# Side-chain requirements for a minibinder against a Chitinophagaceae GDSL-like lipase

The starting design was a 76-residue minibinder, modelled with its N-terminal loop and fourth helix lying against a GDSL-like lipase/acylhydrolase family protein from Chitinophagaceae. All structures were predicted, and the effect of each substitution was inferred from computation rather than measured.

Target sequence: MPQPYNILCLGDSYTIAEGLPLYESFPYQLVQQLRTNNINCNAPEIVAKTGWTSFELMEHMASYTFKPTYDFVTLLIGVNNQYRHLNQSDFEKDYHALIQKALAFVNQQPNKVIAIAIPDWGYTPFATKHFAENIQAIHTEISNYNKVCKTICAGSGVHFVDITAYTNTHMQEQLLTHDALHYSAKMYQQWVNAIAPIILSQS

Starting sequence: MKNPDDYFVFFSDELKELLKENPDVYNMYKKAAAEGAGEEEFKKRLKAELDKLDVSERMKKDAFTQLRGAYINYRQ

Structure prediction before any mutation:
């Protein structure tokens, strides 16, 4: 009898899906899509909270009781580092450490780690309304953060899923929650459509 | 006209609760915003208010970086 997959999802508001019920989050949608494709999966294990930077995620993980191993790990972190104007080189160190931790969780199998690009929130109506004069700075900074993430992932052999293809466009209201900043279930479904094939191709 | 509270987007739930329980921190933020205080003056006032609180050093650090970020974003 095959054991069910255990998937660990590490992140912040984009992983816990601020503004939505948890079952609409991309981790829950991912597991549901895998189950529809005959993959026996447990509910996702989510270690994420709105507002967390890379440092706060790492601090929480230090006191959290994990399973010994996981079949896959997702990582999506960094928007709050950018929003708070924190030092990017500190983010780089933290991100490298987080990727090494993710690798440890999957017994050093890089193909089982799926890093997800940080959404460019500069394309949201919230940013247009409150950050109009700084939109280009948001685009540039998020792009630089994602370059750091992508470089570290390439060096570690882990997957990097660039969901900015879905967020770097004119945002329709149905792709956002009530705060015009965080994403709807429909947007998260697009992310899952990019993530799920990575797992399915190995199953 | 900018509302300094609009820049609390992305605040953690812990910070939101801290601000509700400690209005002097919130009132300092609003007063500094109204005065147009520079970033270095704001940081000094923020540290002084947070140091009065009976909360962990981690909570003080997390509150400091979040409120500093919001203030910078408001002032831009």
């Amino acid at each position: 009898m095959p054991q069910p997959y255990n998937i660990l999802c590490l992140g912040d508001s984009y992983t816990i899906a601020e503004g939505l019920p948890l079952y609409e989050s991309f981790p829950y949608q991912l597991v549901q899509q895998l189950r529809t494709n005959n993959i026996n999966c447990n509910a996702p294990e989510i270690v994420a909270k709105t507002g967390w930077t890379s440092f706060e995620l790492m601090e929480h993980m230090a006191s959290y009781t994990f399973k010994p191993t996981y079949d896959f790990v997702t990582l999506l972190i960094g928007v709050n580092n950018q929003y708070r104007h924190l030092n990017q080189s500190d983010f780089e160190k933290d991100y490298h450490a987080l990727i090494q931790k993710a690798l440890a969780f999957v017994n050093q199998q890089p193909n089982k780690v799926i890093a997800i690009a940080i959404p460019d929130w500069g394309y949201t109506p919230f940013a247009t309304k409150h950050f109009a004069e700084n939109i280009q700075a948001i685009h540039t900074e998020i792009s630089n953060y994602n370059k750091v993430c992508k470089t570290i992932c390439a060096g570690s052999g882990v997957h990097f899923v660039d969901i900015t293809a879905y967020t770097n466009t004119h945002m329709q209201e149905q792709l956002l929650t009530h705060d015009a900043l965080h994403y709807s279930a429909k947007m998260y479904q697009q992310w899952v459509n990019a993530i799920a094939p990575i797992i399915l191709s190995q199953s | 006209m900018k509302n300094p509270d609009d820049y609390f987007v992305f605040f953690s739930d812990e910070l939101k609760e801290l601000l509700k329980e400690n209005p002097d921190v919130y009132n300092m933020y609003k007063k500094a915003a109204a005065e147009g205080a520079g970033e270095e003056e704001f940081k000094k006032r923020l540290k002084a208010e947070l140091d009065k609180l009976d909360v962990s050093e981690r909570m003080k650090k997390d509150a400091f970086t979040q409120l500093r970020g919001a203030y910078i974003n408001y002032r831009q």

In the binder's loop, D6 and Y7 met target H130, V9 lay against target Y83, F126 and L181, and F10 nestled among target V79, Y83, W121, L181 and H182. Just beyond the loop, binder E14 in helix 1 paired with target K49. Helix 4 began beside the target's acidic E56 and E59, where binder R58 formed a salt bridge to E59, and continued along target residues Y83 to L86.

Each candidate was built from and compared with the template, meaning the best design up to that point.

## The N-terminal loop and the middle of helix 4

The first candidate combined D6T and F10Y and ranked far worse than the starting design. It could not be placed reliably on the target, so its contacts were unknown. A tyrosine hydroxyl may be hard to accommodate in the largely hydrophobic site around F10, but the substitution beside target H130 could also have been responsible.

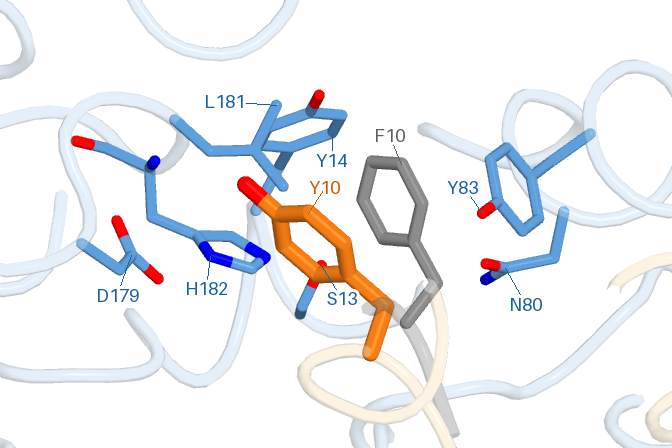
F10Y laid onto the earlier design's pose among target S13, Y14, N80, Y83, D179, L181 and H182, with the old side chain in gray, the new in orange and target residues in blue. Only one of the repeated predictions is pictured each time, with dashes for its possible hydrogen bonds; the discussion ignores those that don't recur across predictions.

Pairing D6H with T65W also ranked far worse, again without a dependable binding mode. In the template, T65 in helix 4 hydrogen-bonded to target R84 and touched L86. A bulky indole might not fit there, although its effect could not be separated from that of D6H.

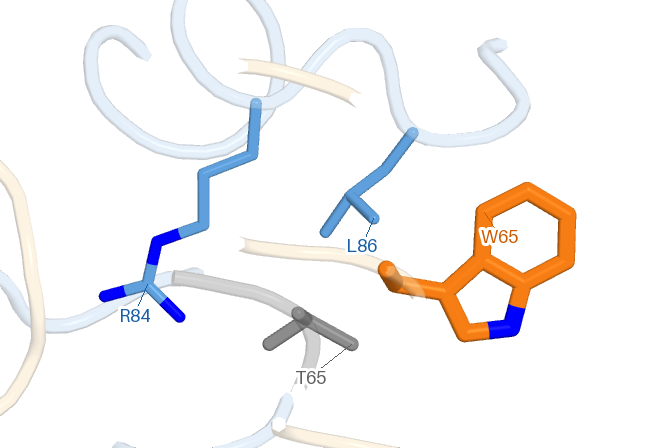
T65W beside target R84 and L86.

The candidate carrying D54N and T65S ranked better and became the template. Binder position 54, in a loop, made no persistent target contact as either residue. Serine at 65 kept the hydrogen bond to target R84 and rested against that arginine instead of L86. Shedding a methyl group may have eased the fit, or removing a negative charge at 54 may have helped indirectly.

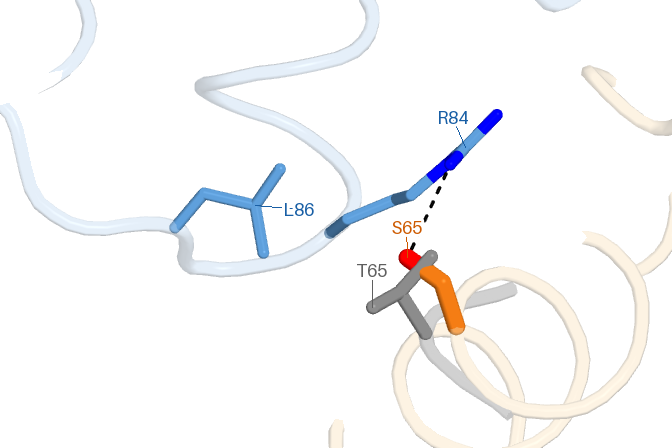
T65S beside target R84 and L86.

## Helix 1 and the polar contacts of helix 4

With F11L and E14K, the design ranked worse. Binder loop residue 11 only grazed target T50 before and after, whereas the substitution at 14 removed the salt bridge to target K49. Placing one lysine near another could be repulsive, though the loss of the F11 ring may also have mattered.

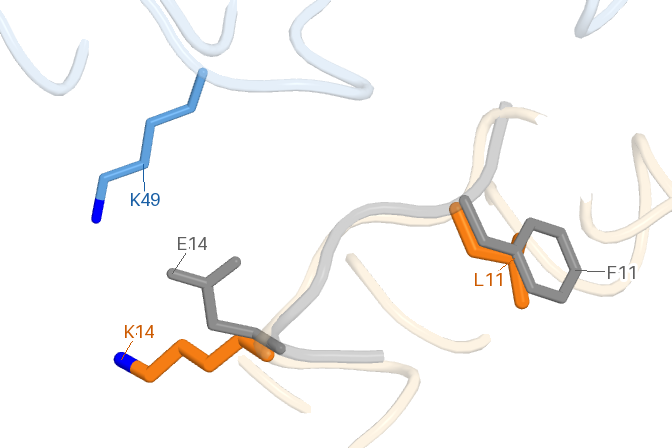
E14K and F11L, shown with target K49.

N73Q alone ranked far worse, and the model no longer gave a trustworthy placement. Near the end of helix 4, N73 had hydrogen-bonded to the backbone of target Y83 and to H85 while also touching F131. Glutamine carries the same amide one methylene farther out, which suggests that these interactions depended on precise reach.

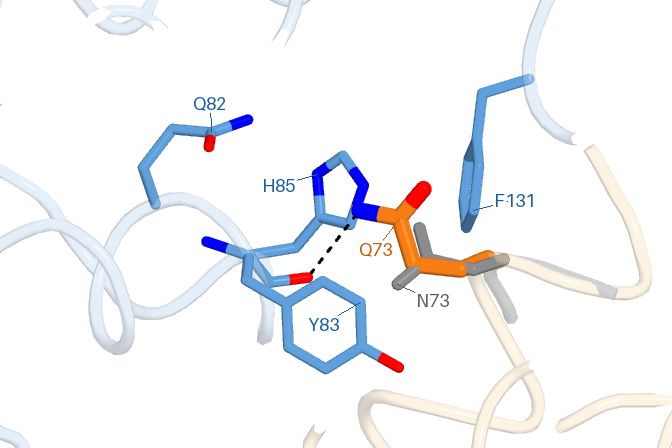
N73Q among target Q82, Y83, H85 and F131.

E14H left the ranking about the same and was not adopted. Histidine made no lasting target contact, so the salt bridge to target K49 appeared dispensable. By inference, the earlier decline with F11L and E14K owed more to the added positive charge or to F11L than to losing that bridge.

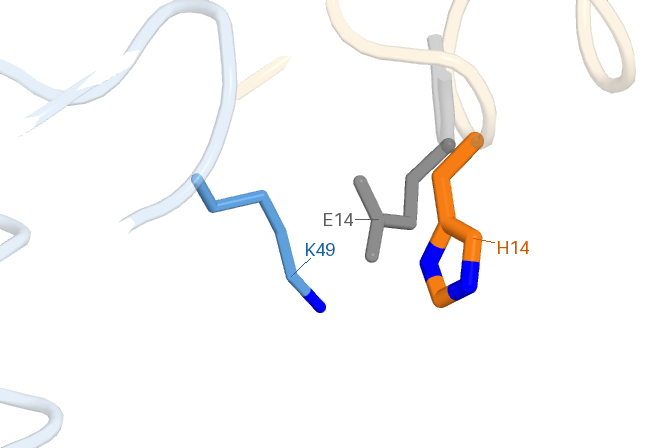
E14H near target K49.

Together, N54D and S65D ranked far worse. Position 54, restored to aspartate, still had no regular target partner, while D65 lost the hydrogen bond to target R84 and scarcely reached it. An unfavorable approach between binder D13 and target E18 also disappeared, without rescuing the candidate. The contacts pointed toward S65D, though it was not isolated: an acid placed near an arginine does not necessarily form a salt bridge.

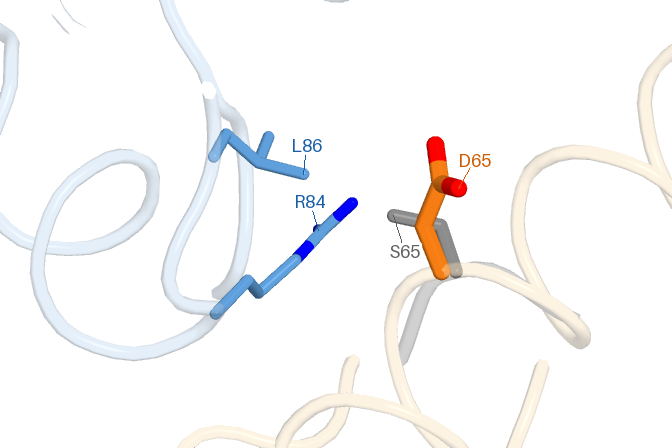
S65D beside target R84 and L86.

## The start of helix 4 and the loop beside target H130

K61R ranked better and was carried forward with D54N and T65S. The lysine, early in helix 4, had no consistent target contact, but arginine formed a salt bridge with target E59 and leaned on F55. Its longer reach and broad guanidinium group probably allowed it to engage the acidic surface.

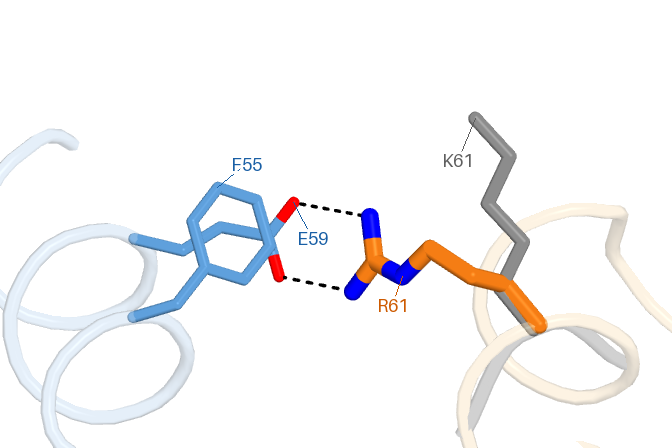
K61R facing target F55 and E59.

A candidate with D6E and D62T ranked worse than this new template. In the template's model, D6 hydrogen-bonded to target H130; glutamate kept the packing but lost that bond. Threonine at 62 replaced an acid close to target E56 and E59 and gained a hydrogen bond to E56, a seemingly favorable exchange. However, binder R61 lost contact with target F55, and binder D13 again approached target E18. Neither substitution could be blamed individually.

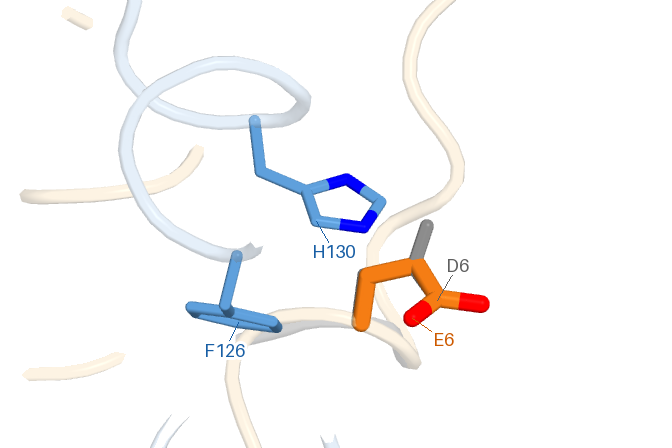
D6E near target F126 and H130.

On its own, D6Y ranked far worse. The ring lay against target F126 and H130, but the hydrogen bond to H130 was gone, as was the contact between binder Q76 and target N134. Added aromatic packing seemed a poor replacement for a short, polar side chain here.

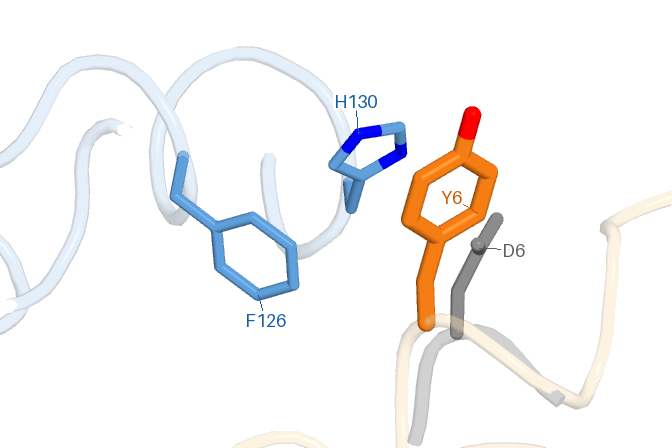
D6Y near target F126 and H130.

## Along the face of helix 4

S65M produced a candidate that ranked far worse. Methionine gave up the hydrogen bond to target R84 and only brushed R84 and L86, so its hydrophobic chain apparently offered little in return.

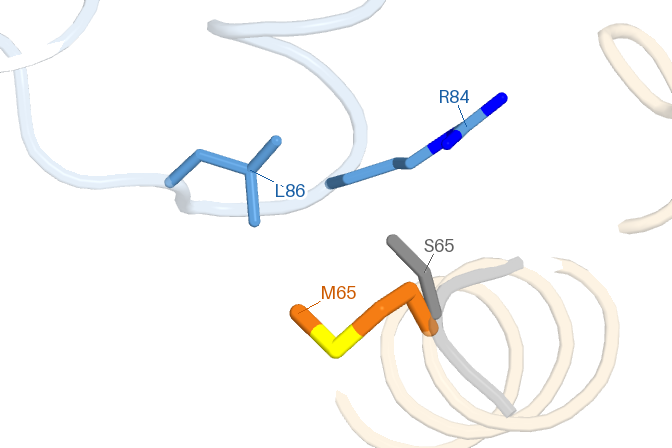
S65M beside target R84 and L86.

The charge reversal R61E likewise ranked far worse. Both the salt bridge to target E59 and the packing against F55 vanished, and binder D13 came near target E18. A glutamate would be expected to be repelled by the acidic patch that arginine had engaged.

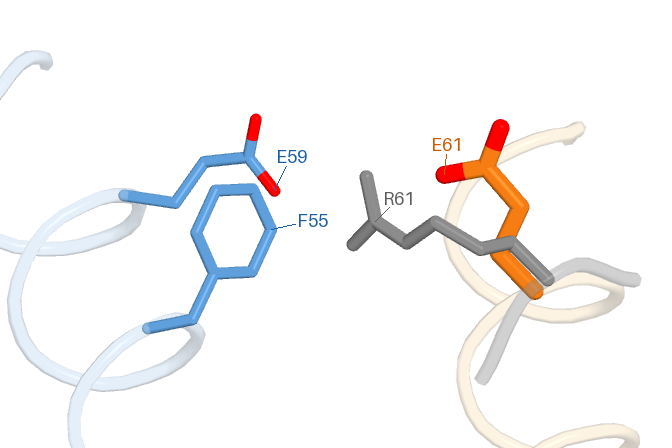
R61E facing target F55 and E59.

When S65L was introduced, the design ranked worse. Leucine reached target F55, and binder N73 gained packing against target H85, but the hydrogen bond from position 65 to target R84 was lost. The new contacts may explain why leucine cost less than methionine, while both results suggested a preference for a small hydroxyl-bearing residue.

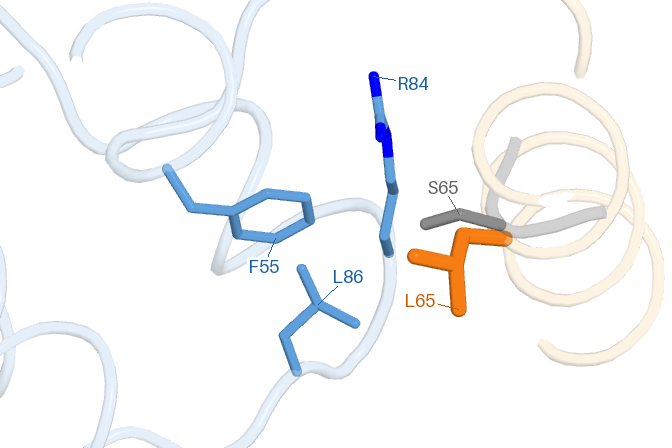
S65L among target F55, R84 and L86.

R61S ranked far worse. The short serine retained neither the bridge to target E59 nor the contact with F55. Because a neutral residue was also so costly, repulsion was unlikely to be the whole explanation for R61E; the long, positive side chain itself seemed to matter.

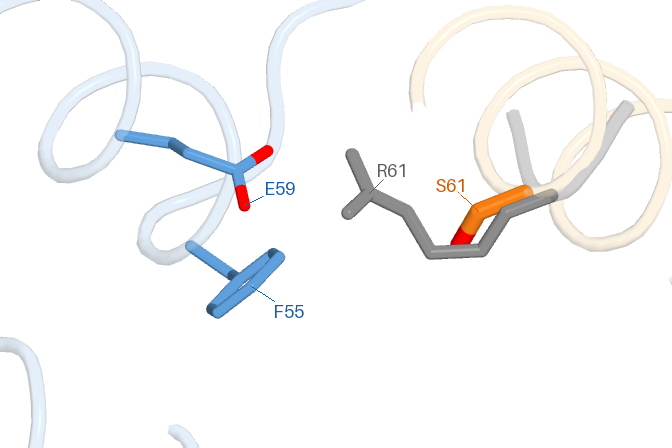
R61S facing target F55 and E59.

Toward the C-terminal end of the helix, I72F also ranked far worse. Both side chains touched target H85, so the local contacts did not explain the decline. Binder Q76 lost target N134 and binder D13 approached target E18, perhaps because the larger ring shifted how the binder sat.

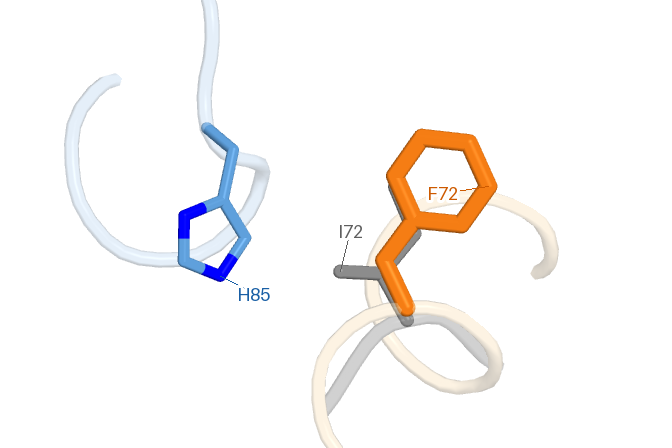
I72F beside target H85.

## The aromatic surface and the acidic patch

In the N-terminal loop, V9Y ranked far worse. Valine had contacted target F126 and L181, whereas tyrosine kept only F126, and the neighboring binder F10 lost target V79 and H182. The extra bulk plausibly kept F10 from seating fully.

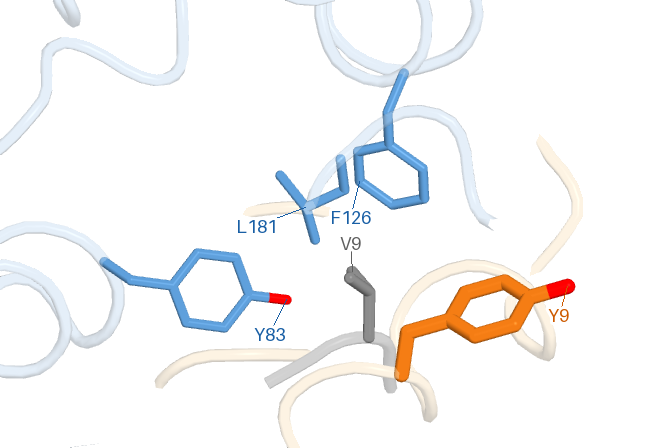
V9Y among target Y83, F126 and L181.

D62R ranked better and joined the template. The aspartate in helix 4 had sat close to the like charges of target E56 and E59; arginine lay against E56 and formed a salt bridge with E59. Turning repulsion into attraction was the likely benefit, and the gain came even though binder R61 no longer touched target F55.

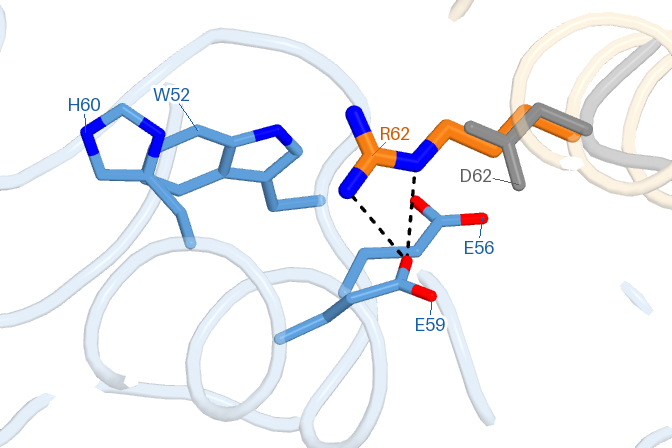
D62R among target W52, E56, E59 and H60.

The Y7L candidate ranked worse and was set aside. Leucine preserved the loop's backbone hydrogen bond to target Y83 and its packing against F131, but lacked the hydroxyl that had bonded to the backbone of H130. Binder F10 again lost target V79 and H182. New contacts from binder K2 to target H130 and F131, and from binder V9 to target D179, did not compensate, suggesting that tyrosine helped to position the whole loop.

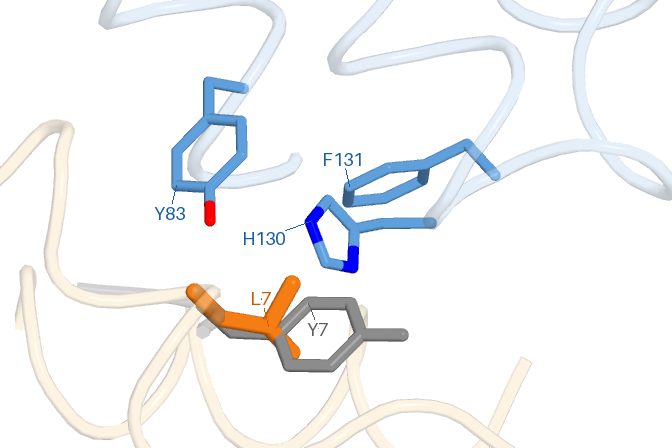
Y7L among target Y83, H130 and F131.

## The interface as a whole

The best design carried D54N, K61R, D62R and T65S. It ranked far better than the starting design, and its interface was predicted with confidence.

Final sequence: MKNPDDYFVFFSDELKELLKENPDVYNMYKKAAAEGAGEEEFKKRLKAELDKLNVSERMKRRAFSQLRGAYINYRQ

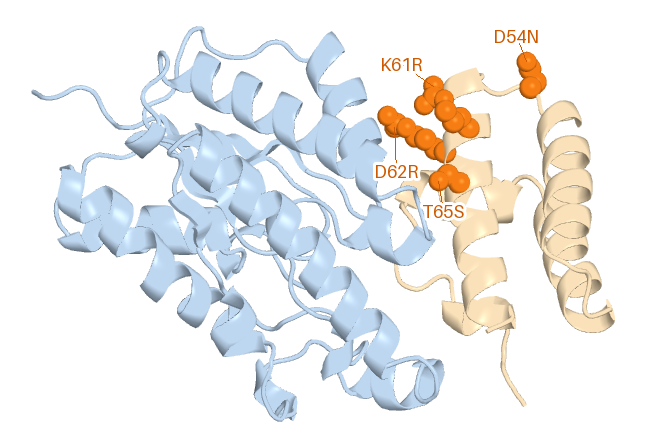
The whole final complex, with the target in pale blue, the binder in pale orange and the side chains that differ from the start as orange spheres.

The predictions favored a binder that presented positive charge to target E56 and E59. Arginines at binder positions 58, 61 and 62 all formed salt bridges with E59, and those at 61 and 62 each improved the ranking as single substitutions. Farther along helix 4, the preferred residues were a small hydroxyl side chain at 65 for target R84, isoleucine rather than phenylalanine at 72 against target H85, and asparagine at 73 for hydrogen bonds to target Y83 and H85. The advantage of serine over threonine at 65 was never separated from D54N.

In the binder's loop, the models favored a short aspartate at 6, a hydrogen-bonding tyrosine at 7 and a compact valine at 9, with F10 seated in the target's largely hydrophobic site. The case for F10 rested mainly on its contacts, since it was never changed alone. The salt bridge from binder E14 appeared optional.

The predictions argued against acidic residues facing the acidic patch, a short side chain at 61, and added bulk at 6, 9, 65, 72 or 73. At positions 6 and 65 in particular, new packing did not make up for a lost hydrogen bond.